Interviewer: The target is a DUF1830 domain-containing protein from Oscillatoriales.

Target sequence: MTLTLDQLPASYGIKKLCCYFNESDKVQVVRISNIQNWYLERVVFPQEDFLFEAPSKAELEVYQDATEGVQLLAKHSCSSLLVEEGHESKSAS

Starting minibinder, our first template: NNANRAYYEAMMEESIRDVLEQAREALRRLRAMSREKQREYGPQLRVYVVFVERAIEGAKGSERLREKYLRELEDLLRELREYMREVAQ

Predicted starting complex, target first:
Amino acid sequence: MTLTLDQLPASYGIKKLCCYFNESDKVQVVRISNIQNWYLERVVFPQEDFLFEAPSKAELEVYQDATEGVQLLAKHSCSSLLVEEGHESKSAS
Amino acid sequence: NNANRAYYEAMMEESIRDVLEQAREALRRLRAMSREKQREYGPQLRVYVVFVERAIEGAKGSERLREKYLRELEDLLRELREYMREVAQ
Repeated sequence: MTLTLDQLPASYGIKKLCCYFNESDKVQVVRISNIQNWYLERVVFPQEDFLFEAPSKAELEVYQDATEGVQLLAKHSCSSLLVEEGHESKSAS
Repeated sequence: NNANRAYYEAMMEESIRDVLEQAREALRRLRAMSREKQREYGPQLRVYVVFVERAIEGAKGSERLREKYLRELEDLLRELREYMREVAQ
């Protein structure tokens, strides 16, 4: 299973297709927990794309094992991860 | 009130189910990889050790969740730790 599409329930209105790319050499776990009554969590292996639907206000948290233990590495607004036909999503560095 | 407690319990249950599903998926994917990849990625499952430990504490906060999930979570935690030890050799 290289890619799995997680769908946002229709009741959340505006849906956006997003893609997160794990550009690191570490296993990551991504989470969305800032949307009421909706929760998403996925393991994303190194160099893997994760394709998912989310409302534009969703924030994707990235967790990774680090020297000082498991830490929140980053938060991405899902609006910065949008995928559109003829448009590329890019992670900020 | 009862509505707030039911809401928090339902959210905790969803989180527990996701942790169980995703940690097991990670193990299944790793076990299908080459030994070299397993040695490289396997120890990084410590992320899920932390998340399963949090799920255990969450389950203990509700008698229903404790009875339903605690043994399964503890078994998964043991499996994760065993796998990580195995691939570190």

All structures, and all judgments of whether binding rises, falls or holds, are computed rather than measured.

If we introduce Gln22Met, Leu30Pro and Val47Tyr into the binder, should we expect it to improve?

Designer: No, expect a large decline, with no reliable placement on the target. In the template, Gln22 hydrogen-bonds to the backbone of target Val43, Leu30 rests on target Phe45, and Val47 sits among target Val29, Gln64, Asp65 and Val70. Methionine lacks the amide, proline may disrupt the first helix, and tyrosine may be too bulky, but their effects can't be separated.

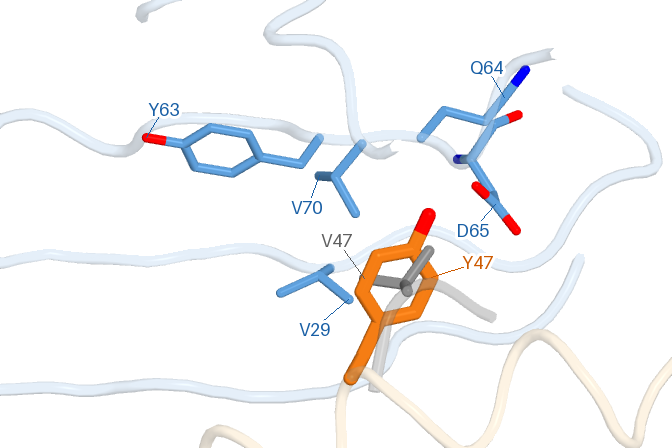
Val47Tyr near target Val29, Gln64, Asp65 and Val70, with the old side chain gray, the new one orange and target residues blue. In every panel, a dashed line is a polar contact in that particular model; the text goes by what most predictions agree on, which may be fewer bonds.

Interviewer: How would Tyr41Ile change the binder's engagement with the target?

Designer: It weakens predicted engagement. Tyr41, on the binder's second helix, lies against target Val27, Phe45 and Pro46. The variant's contacts are uncertain, but isoleucine is hydrophobic too, so this patch probably needs the ring's reach and flat face.

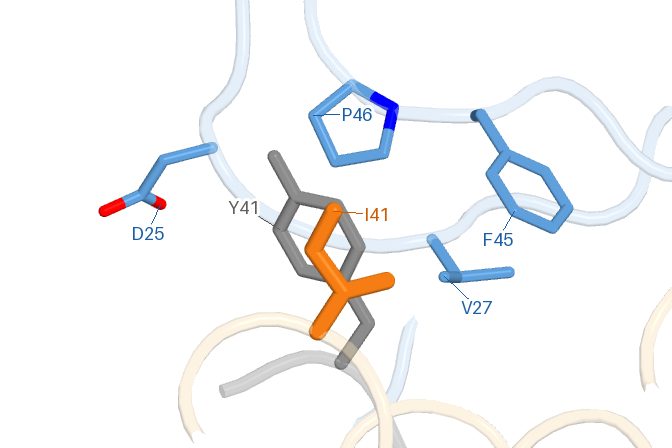
Tyr41Ile beside target Val27, Phe45 and Pro46.

Interviewer: Quick sanity check on Ala26Glu: gain, loss, or wash?

Designer: A large predicted loss. Ala26, on the binder's first helix, puts its methyl group against target Val43. The variant has no dependable bound arrangement, plausibly because glutamate forces bulk and charge into a close nonpolar contact.

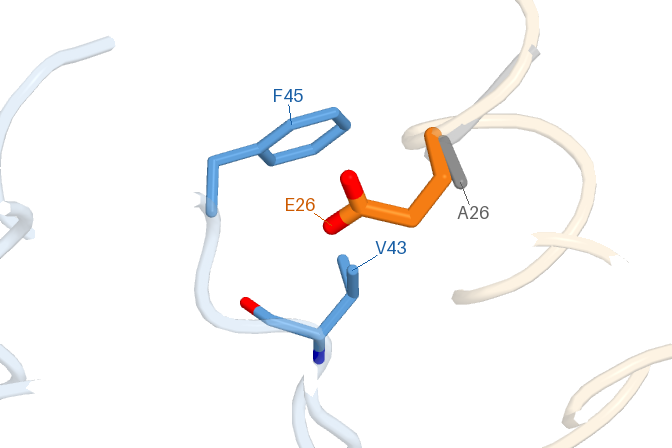
Ala26Glu, overlaid on the template's pose, near target Val43 and Phe45.

Interviewer: Relative to the template, is the Leu30Tyr design a tighter or a looser binder?

Designer: Much looser, by prediction. Leucine supplies a compact hydrophobic surface for target Phe45. Tyrosine's longer, rigid side chain may not fit that space, although this complex is too uncertain to show where it goes.

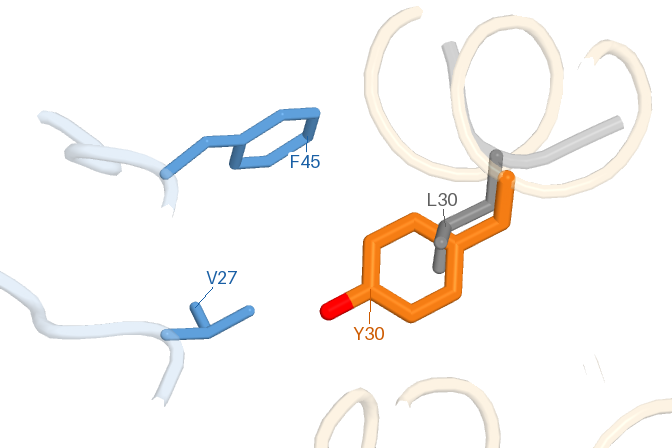
Leu30Tyr with target Val27 and Phe45.

Interviewer: Would Met33Gly tighten or loosen the grip on the target?

Designer: It is expected to loosen it greatly, leaving no trustworthy pose. Met33 reaches target Phe45 from the loop between the binder's helices. Glycine removes that side chain and adds backbone freedom, and either could be costly.

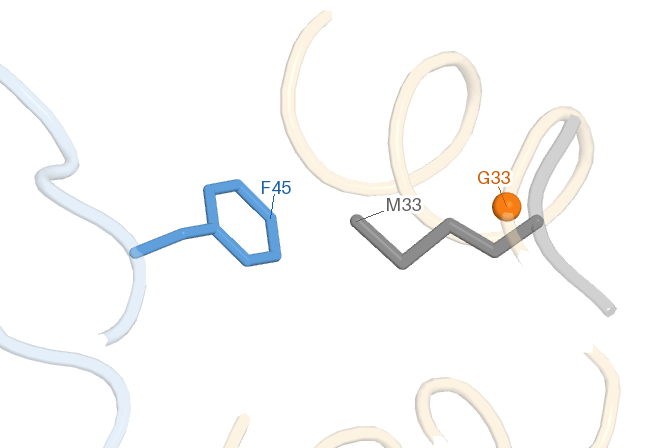
Met33Gly, overlaid on the template's pose, beside target Phe45.

Interviewer: Which better describes the Val47Leu design: stronger than the template, or weaker?

Designer: Neither; modelled binding is about equivalent, so valine stays. Leucine keeps target Val29, Asp65 and Val70 and trades Gln64 for Val27. Elsewhere, binder Tyr7 gains contact with target Gln36, while binder Phe51 loses target Glu41. The site seems to tolerate a somewhat larger aliphatic group without rewarding it.

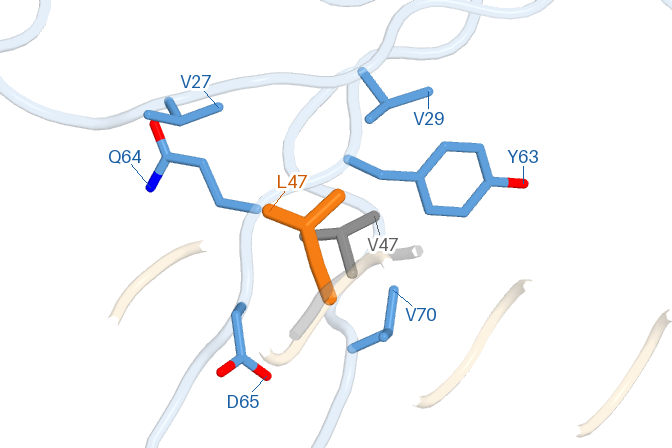
Val47Leu among target Val27, Val29, Gln64, Asp65 and Val70.

Interviewer: If we introduce Tyr48Phe, should we expect an improvement?

Designer: No, expect no meaningful change, and tyrosine stays. Both rings reach from the second helix to target Val29 and Val43, suggesting the hydroxyl adds little in this template. Binder Asp18 gains a salt bridge to target Arg42, while binder Glu40 approaches the like charge of target Asp25.

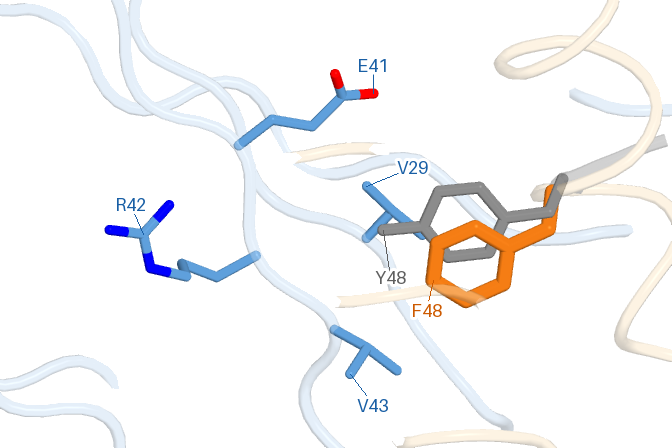
Tyr48Phe with target Val29, Glu41, Arg42 and Val43.

Interviewer: How would Asp18Leu, Arg46Lys and Phe51Asn together change engagement?

Designer: They weaken it in the prediction, and the new contacts are unresolved. In the template, Asp18 grazes target Tyr39 and Glu41, Arg46 forms a salt bridge with target Asp65, and Phe51 meets target Val29, Glu41 and Tyr63. Exchanging that ring for a small amide could hurt, but no substitution is isolated here.

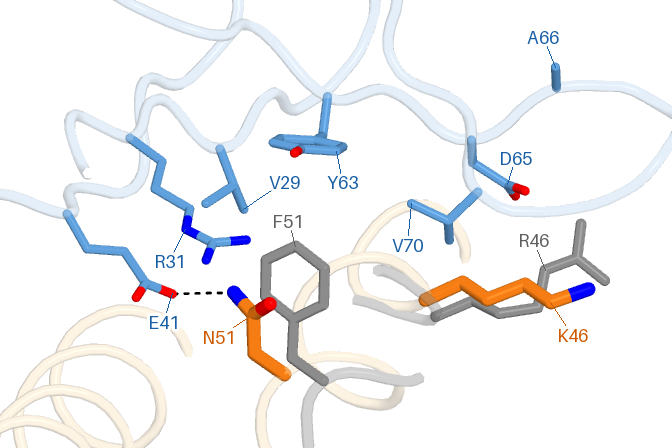
Phe51Asn and Arg46Lys near target Val29, Glu41, Tyr63 and Asp65.

Interviewer: A quick check on Glu25Arg: gain, loss, or wash?

Designer: A computed loss. Glu25, on the binder's first helix, has no consistent target partner, and the variant can't be placed reliably. The contacts don't explain this result.

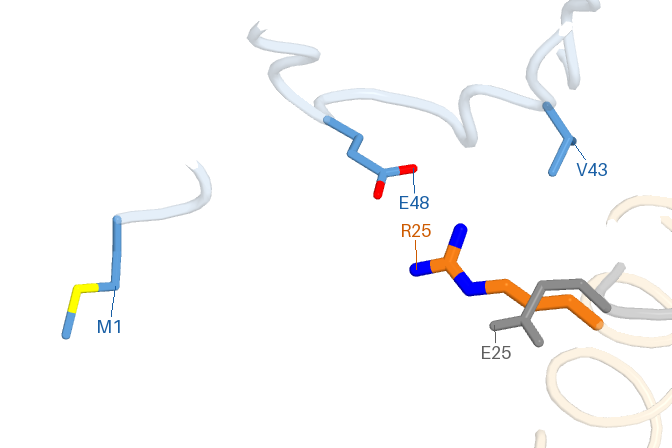
Glu25Arg with target Met1, Val43 and Glu48.

Interviewer: Against the template, is the Tyr41Arg design tighter or looser?

Designer: Far looser in the prediction, with no settled binding mode. Arginine has length, but brings a flexible, charged group to the nonpolar patch of target Val27, Phe45 and Pro46. Together with the isoleucine result, that suggests a preference for an aromatic ring.

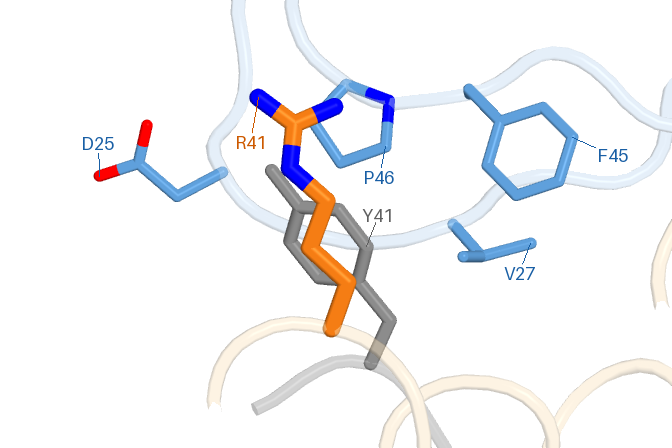
Tyr41Arg near target Asp25, Val27, Phe45 and Pro46.

Interviewer: Would Met33Ile, Val47Ala and Phe51Tyr tighten or loosen the grip?

Designer: They loosen the predicted grip sharply, and the pose becomes unclear. Isoleucine may not reach target Phe45 as methionine does, alanine offers less surface to target Val29 and Val70, and tyrosine adds a hydroxyl to the ring beside target Tyr63. Any of these could contribute.

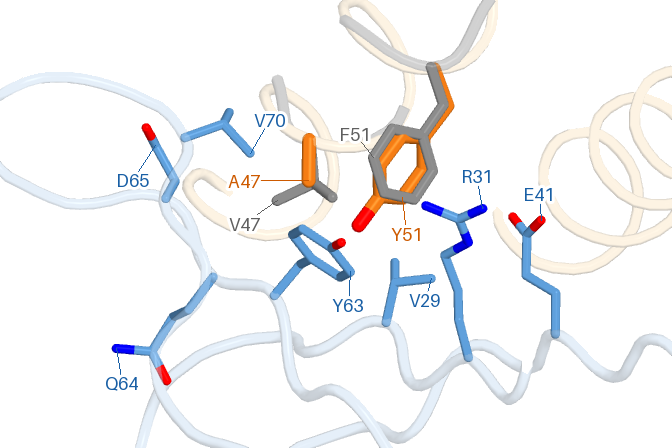
Phe51Tyr and Val47Ala, overlaid on the template's pose, with target Val29, Glu41, Tyr63 and Val70.

Interviewer: Which describes the Asp18Gly design: a stronger binder than the template, or a weaker one?

Designer: A much stronger one, as modelled, and it becomes the template. Glycine, like aspartate, only brushes target Tyr39 and Glu41 from the first helix. However, binder Tyr48 now hydrogen-bonds to target Glu41, which loses its contact with binder Phe51. Removing a nearby negative charge may let that glutamate settle more favorably.

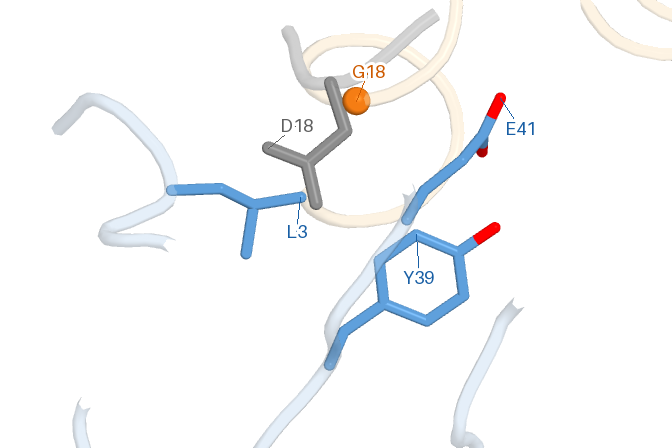
Asp18Gly beside target Leu3, Tyr39 and Glu41.

Interviewer: If we add Gln22Asn, should we expect the binder to improve?

Designer: No, expect a decline. Glutamine touches target Glu41 and Arg42 and hydrogen-bonds to the backbone of Val43, whereas asparagine retains only Glu41. One methylene shorter, it apparently can't deliver its amide to that strand's backbone. Binder Glu14 also loses contact with target Tyr39.

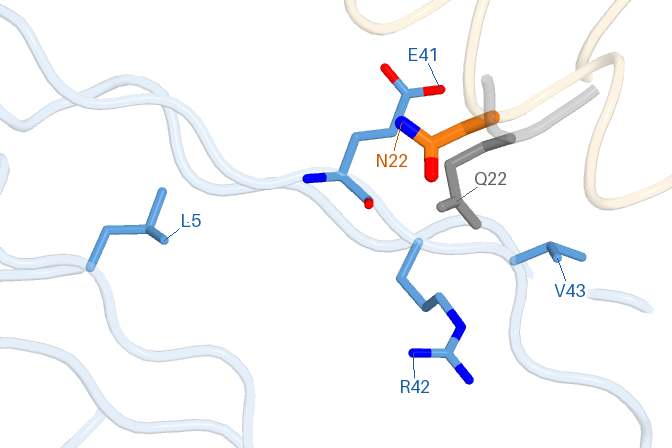
Gln22Asn with target Glu41, Arg42 and Val43.

Interviewer: How would Ser15Gly, Tyr48Asn and Val50Pro change engagement?

Designer: They weaken modelled engagement. Binder position 15 skims target Tyr39 either way. Asn48 hardly reaches target Val29, Glu41 and Val43 and lacks tyrosine's hydrogen bond. Pro50 keeps valine's contact with target Val70 but may strain the second helix. The binder also loses Gln22's hydrogen bond, Glu14's packing with target Tyr39 and Arg46's with target Asp65. No single substitution can be blamed.

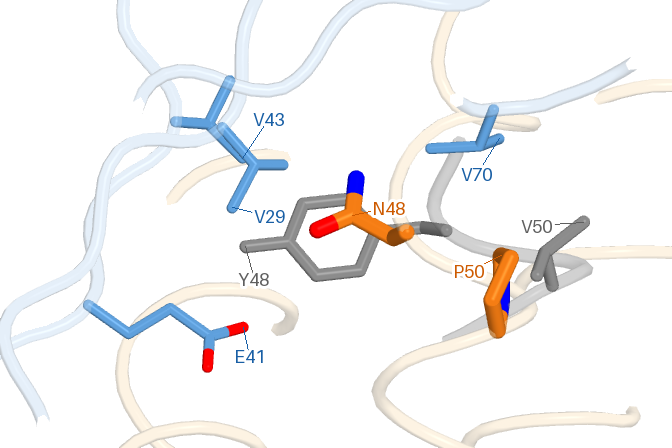
Tyr48Asn and Val50Pro near target Val29, Glu41, Val43 and Val70.

Interviewer: Quick sanity check on Tyr48His: gain, loss, or wash?

Designer: A predicted loss. Histidine still meets target Val29 and Val43 but gives up the contact and hydrogen bond with Glu41, which may matter in this template. Binder Phe51 regains target Glu41, while binder Val47 loses target Gln64 and Asp65.

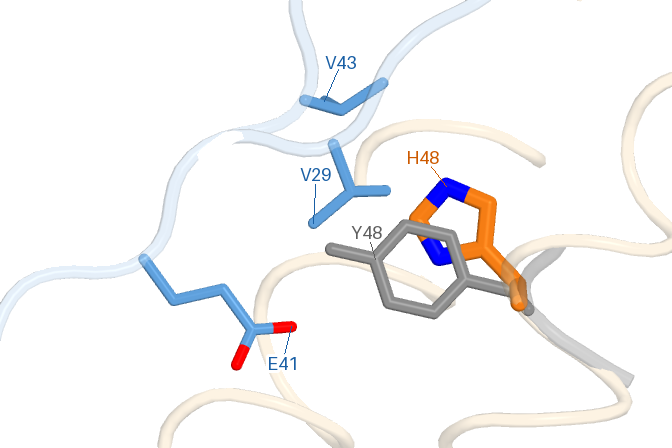
Tyr48His beside target Val29, Glu41 and Val43.

Interviewer: Relative to the template, is the Phe51Val design tighter or looser?

Designer: Much looser, by computation, with no convincing placement. Phenylalanine extends from the second helix to target Val29 and Tyr63. Valine is probably too short to span them, and it also suits helices less well.

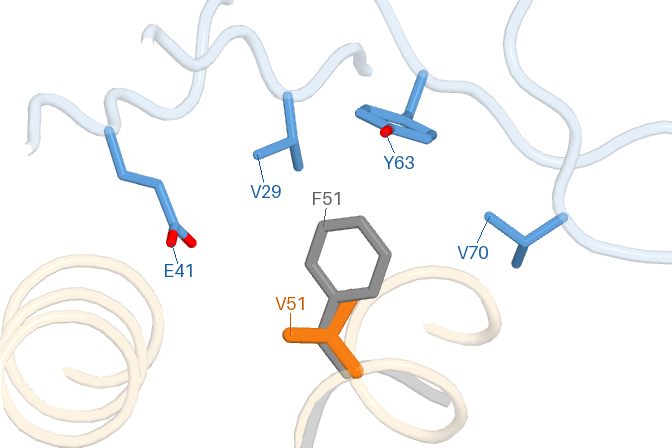
Phe51Val, overlaid on the template's pose, near target Val29 and Tyr63.

Interviewer: Would Arg46Asn tighten or loosen the grip?

Designer: It is predicted to tighten it, and this design becomes the template. Both side chains touch target Asp65 from the second helix, but a hydrogen bond replaces the salt bridge. A short amide may cost less to hold in place than a long, flexible arginine.

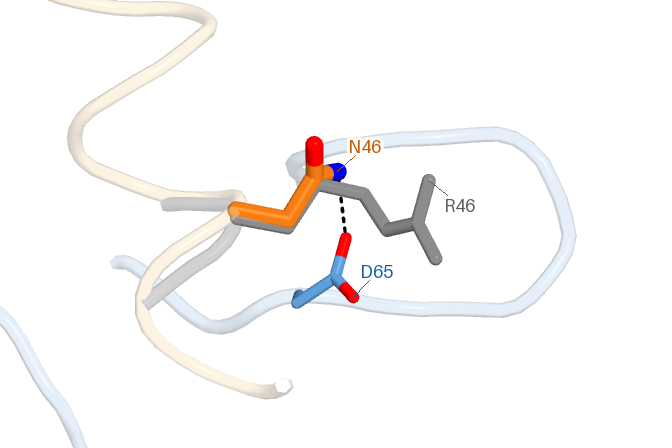
Arg46Asn with target Asp65.

Interviewer: Which better describes the Glu14Leu design: stronger or weaker?

Designer: Stronger in the prediction, so leucine joins the template. At this first-helix position, glutamate contacts only target Tyr39, while leucine also reaches target Leu5, Asn37 and Trp38. A nonpolar side chain likely suits the aromatic loop there better than a carboxylate does.

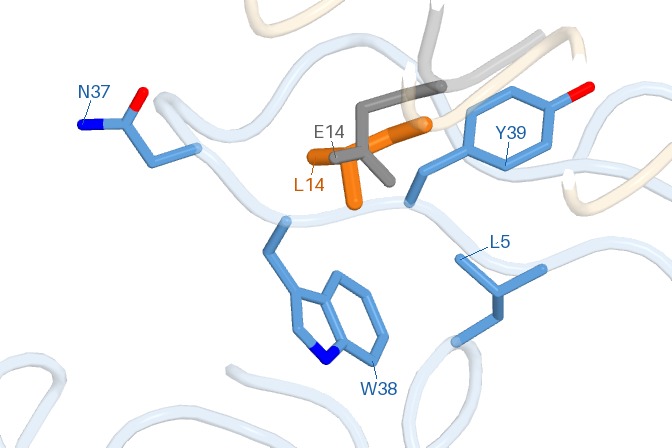
Glu14Leu among target Leu5, Asn37, Trp38 and Tyr39.

Interviewer: If we introduce Tyr7Ser, Ser15Ile and Tyr48His, should we expect an improvement?

Designer: Yes, improvement is expected, and all three are kept. Ser7 gives up tyrosine's contact with target Gln36. Ile15 meets target Tyr39, as serine does, but offers more nonpolar surface. His48 keeps target Val29 and exchanges Glu41, including the hydrogen bond, for Val43. Binder Phe51 gains target Arg31 and Glu41, binder Leu14 loses target Tyr39, and binder Arg29 no longer sits near the like charge of target Arg42. Histidine alone is unfavorable in an earlier template, so its companions or the changed setting may compensate, but the credit can't be assigned.

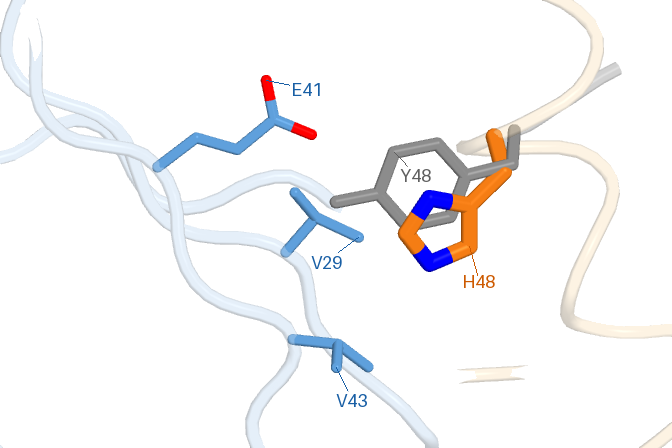
Tyr48His with target Val29, Glu41 and Val43.

Interviewer: Which design is best overall?

Designer: That one, which is predicted to bind far better than the start, with a confidently modelled interface. It carries Tyr7Ser, Glu14Leu, Ser15Ile, Asp18Gly, Arg46Asn and Tyr48His.

Its sequence: NNANRASYEAMMELIIRGVLEQAREALRRLRAMSREKQREYGPQLNVHVVFVERAIEGAKGSERLREKYLRELEDLLRELREYMREVAQ

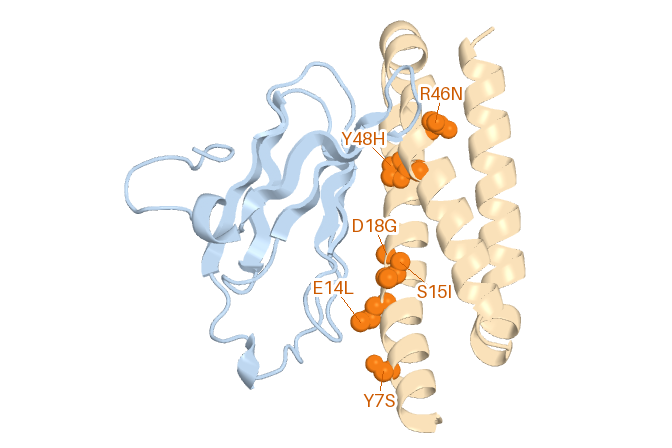
The final complex, with the target pale blue, the binder pale orange and side chains that differ from the start as orange spheres.

Interviewer: What does this target want from a binder?

Designer: The predictions favor closely fitted nonpolar packing around target Phe45 and Val43, supplied by the binder's small Ala26, its Leu30 and Met33, and its aromatic Tyr41. Around target Val29, they favor valine or leucine at binder position 47, a ring at 48 whose best identity may depend on its neighbors, and phenylalanine at 51. In the best design, binder Met11, Leu14 and Ile15 extend this hydrophobic surface over the target loop containing Trp38 and Tyr39.

For polar contacts, they favor binder Gln22, long enough to reach the backbone of target Val43, and binder Asn46 against target Asp65. The best design also retains binder Gln44's hydrogen bond to the backbone of target Val27 and binder Arg29's salt bridge to target Glu48, though neither position is varied.

On the binder, the predictions argue against the acidic residues at 14 and 18, where leucine and glycine respectively fare better. They also disfavor charge at 26 or 41, arginine at 25, a bulky ring at 30, and cutting back the side chains at 22, 33, 41 or 51.